# Substitutions in an antibody Fv designed against a DUF1893 protein

The target was a DUF1893 domain-containing protein from unclassified Chloroflexota: MSDLELAKQTLRADSLAFAIAKDGVVLRTGTRDGIGELIEALDELGVAARGASLADKIVGKAVAMVARRAGIRAVYSPLASAAARDALALDHISLDCDRLVPLILNKRNDGPCPMERLTMPISNSDEAVAALREFIRPKA

The starting Fv, numbered sequentially along each chain, was: VH: QVQLVQSGAEVKKPGASVKVSCKAFGYTFTKSFMHWVRQAPGQGLEWVGWISPRVGATRYAQKFQGRVTMTRDTSISTAYMELSRLRSDDTAVYYCARESSGSFIGELDYWGQGTMVTVSS VL: DIQMTQSPSSVSASVGDRVTIACQASQSISNFLNWYQQRPGKAPQLLIYKASTLQSGVPSRFSGSGSGTDFTLTINSLQPEDFATYYCQQSYGLPLTFGGGTKLEIK

This is the structural model for those sequences.
């Protein structure tokens, strides 16, 4: 069983937001919406994320840029955006998705979600991750 | 403050095994990968492997595959490296080093004091 | 495996000098390059990560630059405590690999 299939099965079995697998082992999972727990997980993994597989409930450009920067090799999602697909392709990261949409929308469905809007003009993954870290910082 | 404290120096004969411990203080042990790096006398640094304290997953450099085992005990925040079938060219200082969990870069931001392992007939 | 080549292997310098140490990777490692200082008889200490970001507490006379395959550590005004061995290390892939070291000695 591939690492991507392991991550996908884990995601589906457990009502998770994401699962990360490498070398036949699930290294980290998360349950919370938004990108914060994913960034936290990838920070913990560090070098171990190089070549890992990610399954995530929703893959917009924000998730794609974090995956690129961390060195993820393969991504699965039930729902992905065209912006995410295009970003992943730049680093030859495979994407397997059930549905592909133009953009990940906000809760009101009247525009891009905040993370899609934030990352839309950013092409460099290091820059994108820096912007996302600032976006998710706790407020005083 | 983050601190890694290793077990004391060991003198071993060829063919024996050694187990080095590394106790972590001042951070959440399960949130950072632990690496082991060795340095033979007068030589440079050589990566031995890592362990995930959260799940126990390991990866070893190819030259140590089959002779090294890394474990941890999360209840006492301690990582272990065991090297078997020792040879004289295993004589080195063995360091544990924490991988930073504040970036994706994988830098080793805190190191133990080192454990000298001497293998002599 | 990604080979890291450091040059020079040693350098003699005086307090106040500017010293530059080079590190070359056998393939692109983006900016996944870290620098360590090791004083005699001590463990290595992180100086710089992500090619150019100073670790907390590291004096501003240290700087790093580069991306891809070619990286440089610069010390702009040597102090007595800077006489040590310096290692570059890539964290782009496993196994982690280190340069051979550059020993900085008092002239």
């Amino acid at each position: 069983m591939s690492d991507l299939e392991l991550a996908k099965q884990t995601l589906r079995a457990d009502s998770l937001a994401f699962a990360i697998a490498k070398d036949g082992v699930v290294l980290r999972t998360g349950t919370r919406d938004g990108i914060g727990e994913l960034i936290e997980a990838l920070d913990e993994l560090g070098v171990a994320a190089r070549g890992a597989s990610l399954a995530d409930k929703i893959v917009g450009k924000a998730v794609a840029m974090v995956a690129r920067r961390a060195g993820i090799r393969a991504v699965y999602s039930p729902l992905a955006s065209a912006a995410a697909r295009d970003a992943l392709a730049l680093d030859h990261i495979s994407l397997d998705c059930d549905r592909l949409v133009p953009l990940i929308l906000n809760k009101r469905n009247d525009g891009p979600c905040p993370m899609e809007r934030l990352t839309m003009p950013i092409s460099n993954s290091d820059e994108a991750v820096a912007a996302l870290r600032e976006f998710i910082r706790p407020k005083a | 403050q983050v601190q890694l404290v290793q077990s004391g120096a060991e003198v071993k004969k060829p063919g024996a095994s050694v187990k080095v411990s590394c106790k972590a203080f001042g951070y959440t042990f399960t949130k950072s990968f632990m690496h082991w790096v060795r340095q033979a006398p007068g030589q440079g640094l050589e990566w031995v492997g890592w362990i995930s304290p959260r799940v126990g997953a390991t990866r070893y450099a190819q030259k140590f595959q089959g002779r090294v085992t890394m474990t941890r005990d999360t209840s006492i925040s301690t990582a272990y490296m065991e090297l078997s079938r020792l040879r004289s060219d295993d004589t080195a200082v063995y360091y544990c080093a924490r991988e930073s969990s504040g970036s994706f870069i994988g830098e080793l931001d805190y190191w133990g004091q080192g454990t000298m392992v001497t293998v002599s007939s | 495996d990604i080979q890291m080549t450091q040059s020079p292997s040693s350098v003699s310098a005086s307090v106040g000098d500017r010293v530059t140490i080079a590190c070359q990777a056998s393939q692109s490692i983006s900016n996944f390059l870290n620098w360590y200082q090791q004083r005699p008889g001590k463990a290595p200490q992180l100086l710089i990560y992500k090619a150019s970001t100073l670790q907390s507490g590291v004096p501003s006379r240290f700087s790093g630059s580069g991306s891809g395959t070619d990286f440089t550590l610069t010390i702009n005004s040597l102090q007595p405590e800077d006489f040590a061995t310096y290692y570059c290390q890539q964290s782009y892939g496993l196994p982690l690999t280190f340069g051979g070291g550059t020993k900085l000695e008092i002239k």

All structures and binding effects described here came from computation, not experiment.

## Round 1: VH E99N and VH I105D

The CDR-H3 substitutions E99N and I105D were together predicted to strengthen binding greatly, and both entered the running best. VH Glu99 had rested against target Gly46 and hydrogen-bonded to the Val47 backbone; asparagine bonded instead to the helical backbone of target Asp43 and Glu44. VH Ile105 had only grazed the target, whereas aspartate formed a salt bridge with target Arg69. An amide suits exposed backbone and a carboxylate complements arginine, but their contributions could not be separated.

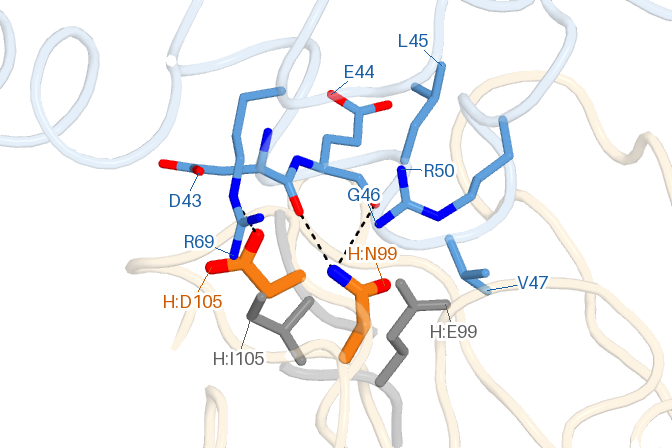
VH E99N and I105D with target Asp43, Glu44, Val47 and Arg69, showing old side chains in gray, new ones in orange and target residues in blue. Only one of the repeated predictions is pictured each time, with dashes for its possible hydrogen bonds; some don't hold up in repeat predictions, and the text doesn't count them.

## Round 2: VH F33E and VH N99E

Combining F33E in CDR-H1 with the reversion N99E was computed to be highly unfavorable. VH Phe33 had contacted target Leu27, Glu44, Leu45 and Ala48; glutamate kept only Leu45 and lost a backbone hydrogen bond to Glu44. VH Glu99 returned to target Gly46 and Val47. Charge on a largely nonpolar patch, loss of the asparagine's bonds, or both may have been responsible.

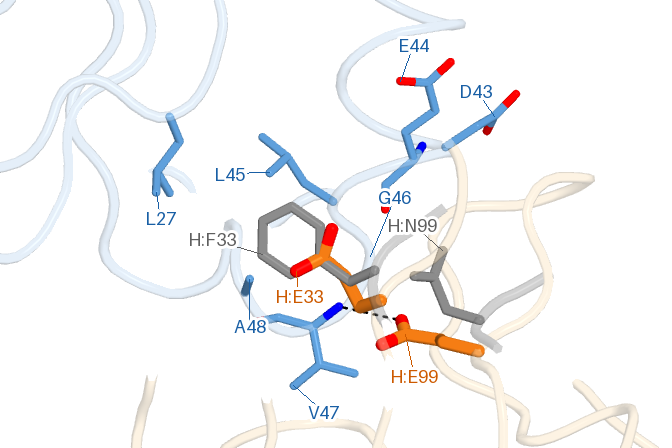
VH F33E and N99E with target Leu27 and Asp43 through Ala48.

## Round 3: VH F33L

F33L left predicted binding essentially unchanged and was not kept. Leucine retained the backbone bond to target Glu44 and the contact with Ala48, but gave up the ring's other packing. An aromatic side chain thus seemed dispensable when another hydrophobic one took its place.

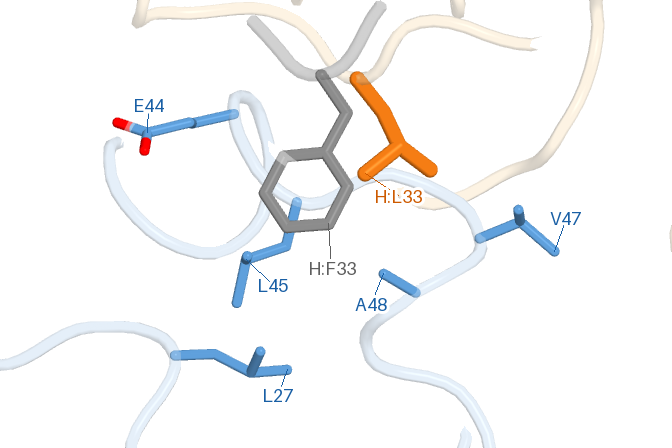
VH F33L with target Leu27, Glu44, Leu45 and Ala48.

## Round 4: VH F104Y and VL S30D

The variant carrying F104Y in CDR-H3 and S30D in CDR-L1 was expected to be a much weaker binder. VH Phe104 had nestled among the target's helical residues Leu42, Asp43, Arg69, Ala70, Val129 and Arg133. Tyrosine lost Val129, Arg133 and a backbone bond to Asp43. VL Ser30 had brushed target Arg69, while aspartate found no lasting partner. This round alone could not apportion the loss.

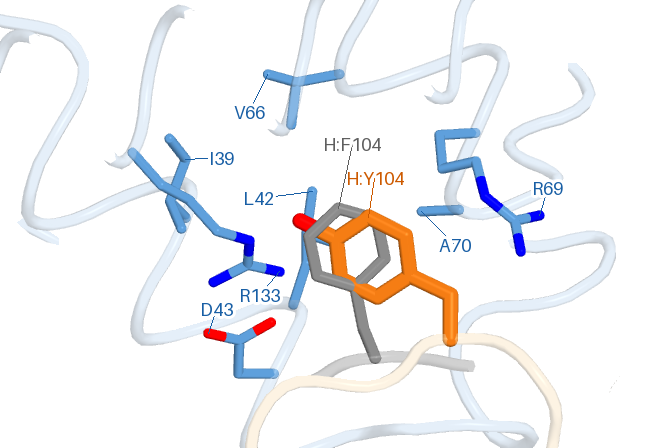
VH F104Y with target Leu42, Asp43, Arg69, Ala70 and Arg133.

## Round 5: VH R59P

R59P, in CDR-H2, was predicted to destabilize the complex severely. VH Arg59 had formed a salt bridge with Asp23 in a target loop. Proline cannot supply that charge and may also have strained the VH backbone, but the variant could not be placed reliably enough to establish its contacts.

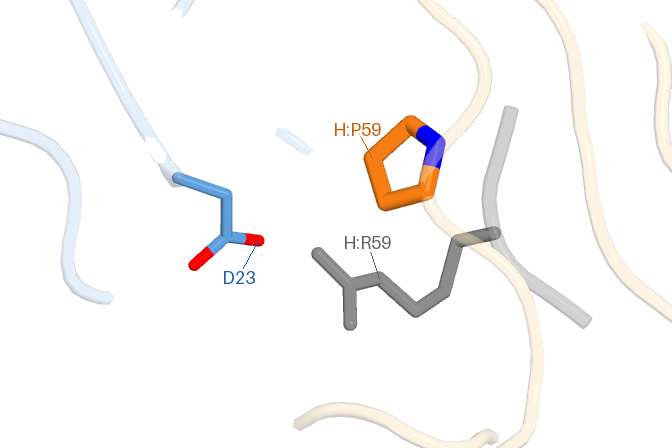
VH R59P with target Asp23.

## Round 6: VH S103N and VL N31W

S103N in CDR-H3, paired with N31W in CDR-L1, was predicted to weaken binding sharply. VH Asn103 preserved serine's backbone bond to target Asp43 and added side-chain contacts there. However, VL Asn31 had hydrogen-bonded to target Arg69 and Asp126, and tryptophan merely skimmed target Asp91. Losing those polar bonds was a plausible cause, although neither substitution was tested alone.

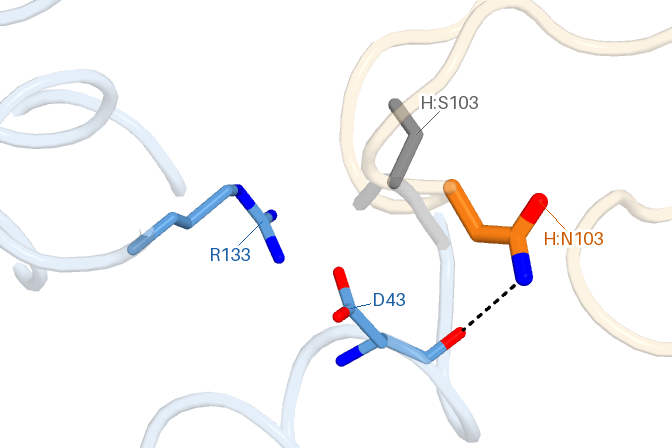
VH S103N with target Asp43 and Arg133.

## Round 7: VL G93T

In CDR-L3, G93T was computed to be about neutral and was not adopted. VL Gly93 had lain at the fringe of target Val47 and Arg50, and threonine made no persistent contact. The position appeared to have room for a small side chain without rewarding it.

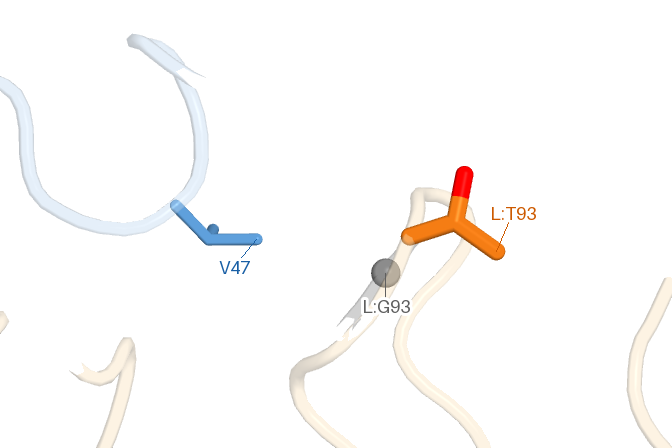
VL G93T with target Val47.

## Round 8: VL F32N

With F32N in CDR-L1, the Fv was expected to bind about as well as the running best, which stayed unchanged. VL Phe32 had lain against target Arg50 and Arg69, whereas asparagine scarcely reached Arg50. Either the ring contributed little, or new contacts of VH Phe104 with target Ile39 and Val66 offset its removal.

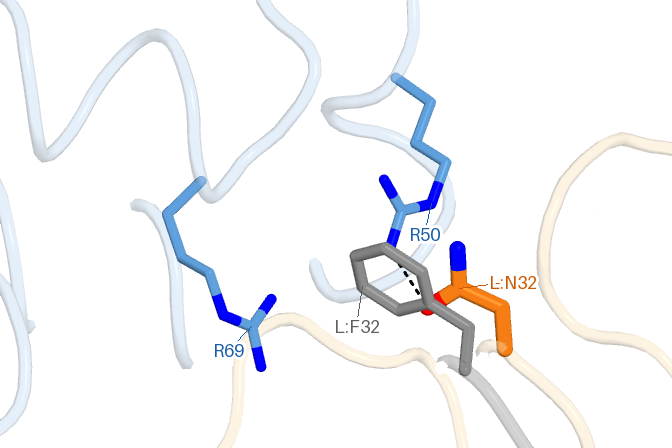
VL F32N with target Arg50 and Arg69.

## Round 9: VH F104Y

On its own, F104Y was computed to be strongly unfavorable, so it sufficed for a large loss without VL S30D. Contacts with target Val129 and Arg133 again disappeared, as did the bonds from VL Asn31 to target Arg69 and Asp126. Tyrosine adds only a hydroxyl, which suggested that this partly hydrophobic pocket lacked the space or a polar partner for it.

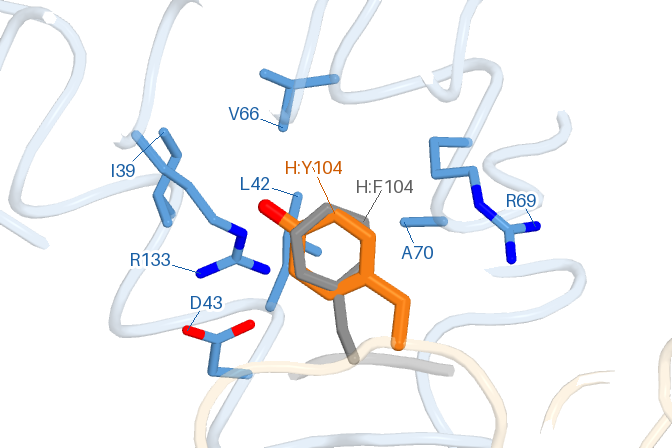
VH F104Y with target Ile39, Leu42, Val66, Arg69 and Ala70.

## Round 10: VH N99Y

N99Y was predicted to weaken binding. Like glutamate before it, tyrosine contacted target Gly46 and Val47 in place of asparagine's bonds to the Asp43 and Glu44 backbone. VH Phe33 and Phe104 also lost their backbone bonds to that helix. A compact amide probably fitted this site better than a longer side chain.

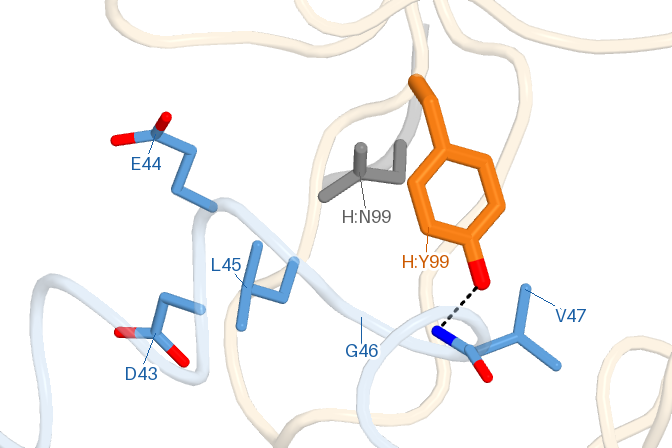
VH N99Y with target Asp43 through Val47.

## Round 11: VH N99Y and VH F104R

Joining N99Y with F104R gave a variant expected to be a far weaker binder. No dependable bound arrangement emerged, leaving the new contacts unknown. The loss exceeded that of N99Y alone, consistent with arginine being ill suited to the pocket occupied by VH Phe104, which was partly nonpolar and bordered by target Arg69 and Arg133.

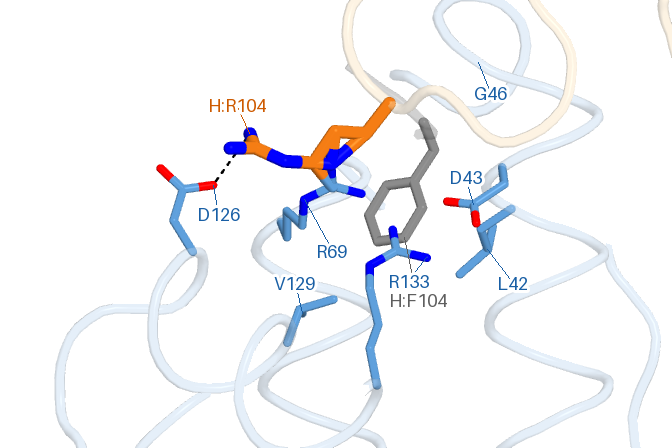
VH F104R with target Leu42, Asp43, Arg69, Val129 and Arg133.

## Round 12: VL L96V

The CDR-L3 substitution L96V was predicted to stabilize the complex and joined the running best. VL Leu96 had pressed against target Val47, which valine hardly reached, so direct contact did not explain the gain. Elsewhere, the backbones of VH Phe104 and Asp105 gained hydrogen bonds to target Arg50, and VH Phe104 exchanged contact with target Arg133 for Val66. The shorter side chain may have let CDR-H3 settle more snugly.

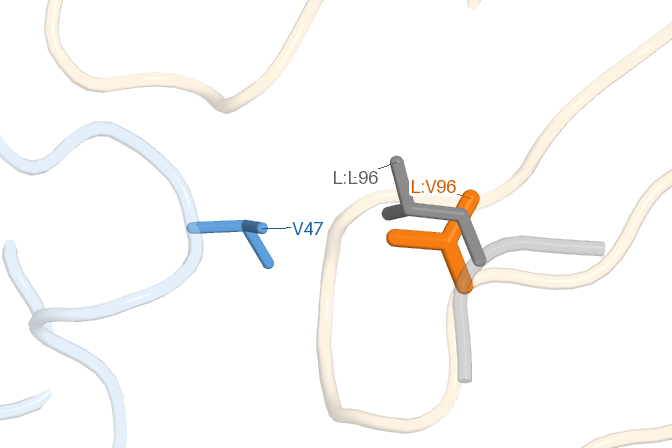
VL L96V with target Val47.

## Round 13: VH V55Y

V55Y, in CDR-H2, made no appreciable difference to predicted binding and was set aside. VH Val55 had touched target Leu27; tyrosine also reached Arg28 and hydrogen-bonded to Thr29. These additions may have been balanced by losses elsewhere, including the contacts of VH Phe33 with target Leu27 and VL Asn31 with target Asp126.

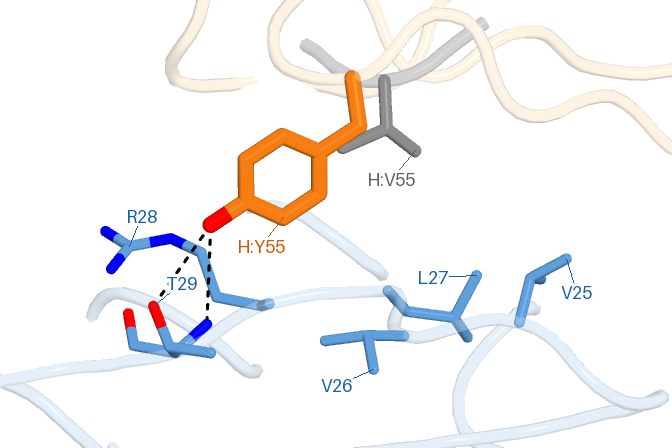
VH V55Y with target Val25 through Thr29.

## Round 14: VH T30P

The computed effect of T30P in CDR-H1 was negligible, and threonine stayed. Both residues made only glancing contact with target Glu44, so this peripheral site apparently accommodated proline without disturbing the interface.

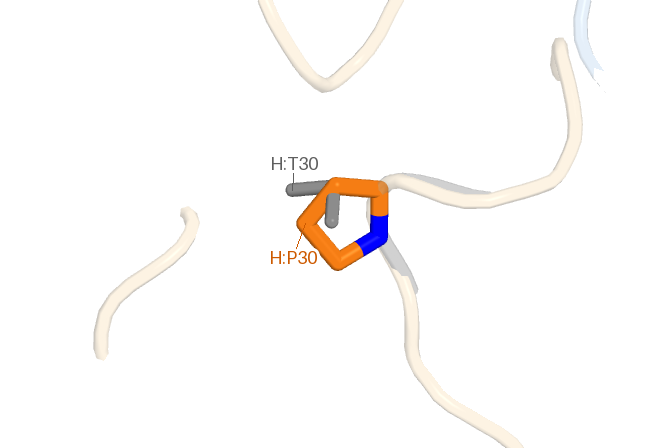
VH T30P, with no target residue near enough to be drawn.

## Round 15: VL F32Y

F32Y was predicted neither to strengthen nor to weaken binding noticeably and was not retained. Tyrosine kept phenylalanine's contacts with target Arg50 and Arg69 and added hydrogen bonds to Arg69, perhaps merely replacing bonds to water. Together with F32N, this suggested a permissive position.

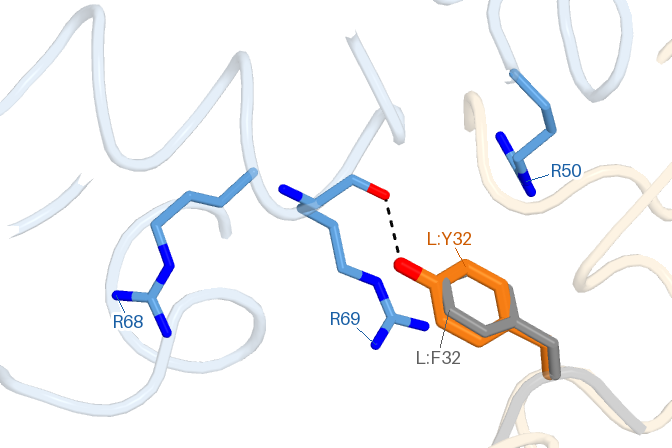
VL F32Y with target Arg50, Arg68 and Arg69.

## The resulting Fv and the target's preferences

The overall best carried VH E99N, VH I105D and VL L96V and was expected to be a much stronger binder than the starting Fv: VH: QVQLVQSGAEVKKPGASVKVSCKAFGYTFTKSFMHWVRQAPGQGLEWVGWISPRVGATRYAQKFQGRVTMTRDTSISTAYMELSRLRSDDTAVYYCARNSSGSFDGELDYWGQGTMVTVSS VL: DIQMTQSPSSVSASVGDRVTIACQASQSISNFLNWYQQRPGKAPQLLIYKASTLQSGVPSRFSGSGSGTDFTLTINSLQPEDFATYYCQQSYGLPVTFGGGTKLEIK

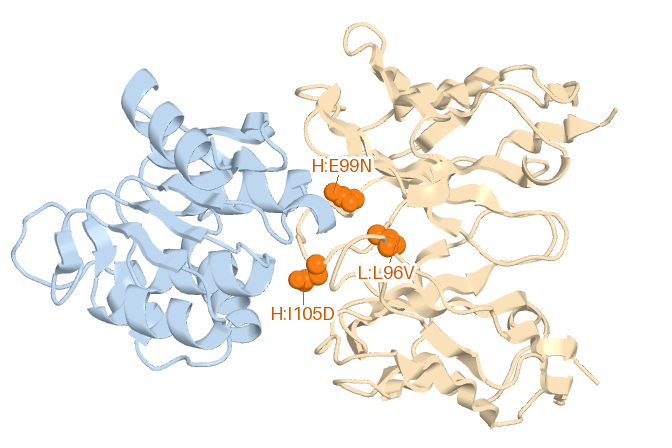
The whole final complex, with the target in pale blue, the Fv in pale orange and the side chains changed by VH E99N, VH I105D and VL L96V as orange spheres.

The predictions favored an interface centered on CDR-H3. Its best-supported features were VH Phe104, an unsubstituted ring among the target's helices, and VH Asn99, a compact amide bonding in the final model to the backbone of target Glu44 and Leu45. VH Asp105 supplied a negative charge opposite target Arg69, though its benefit was never isolated. At VL position 96, valine was preferred to the larger leucine.

Around this core, the models supported keeping VH Arg59 opposite target Asp23 and, less certainly, a hydrophobic residue at VH position 33 and the polar VL Asn31 beside target Arg69 and Asp126. They disfavored tyrosine and probably arginine at VH position 104, tyrosine at VH position 99 and proline at VH position 59. VH positions 30 and 55 and VL positions 32 and 93 tolerated the substitutions tried, but even those that added contacts brought no predicted gain.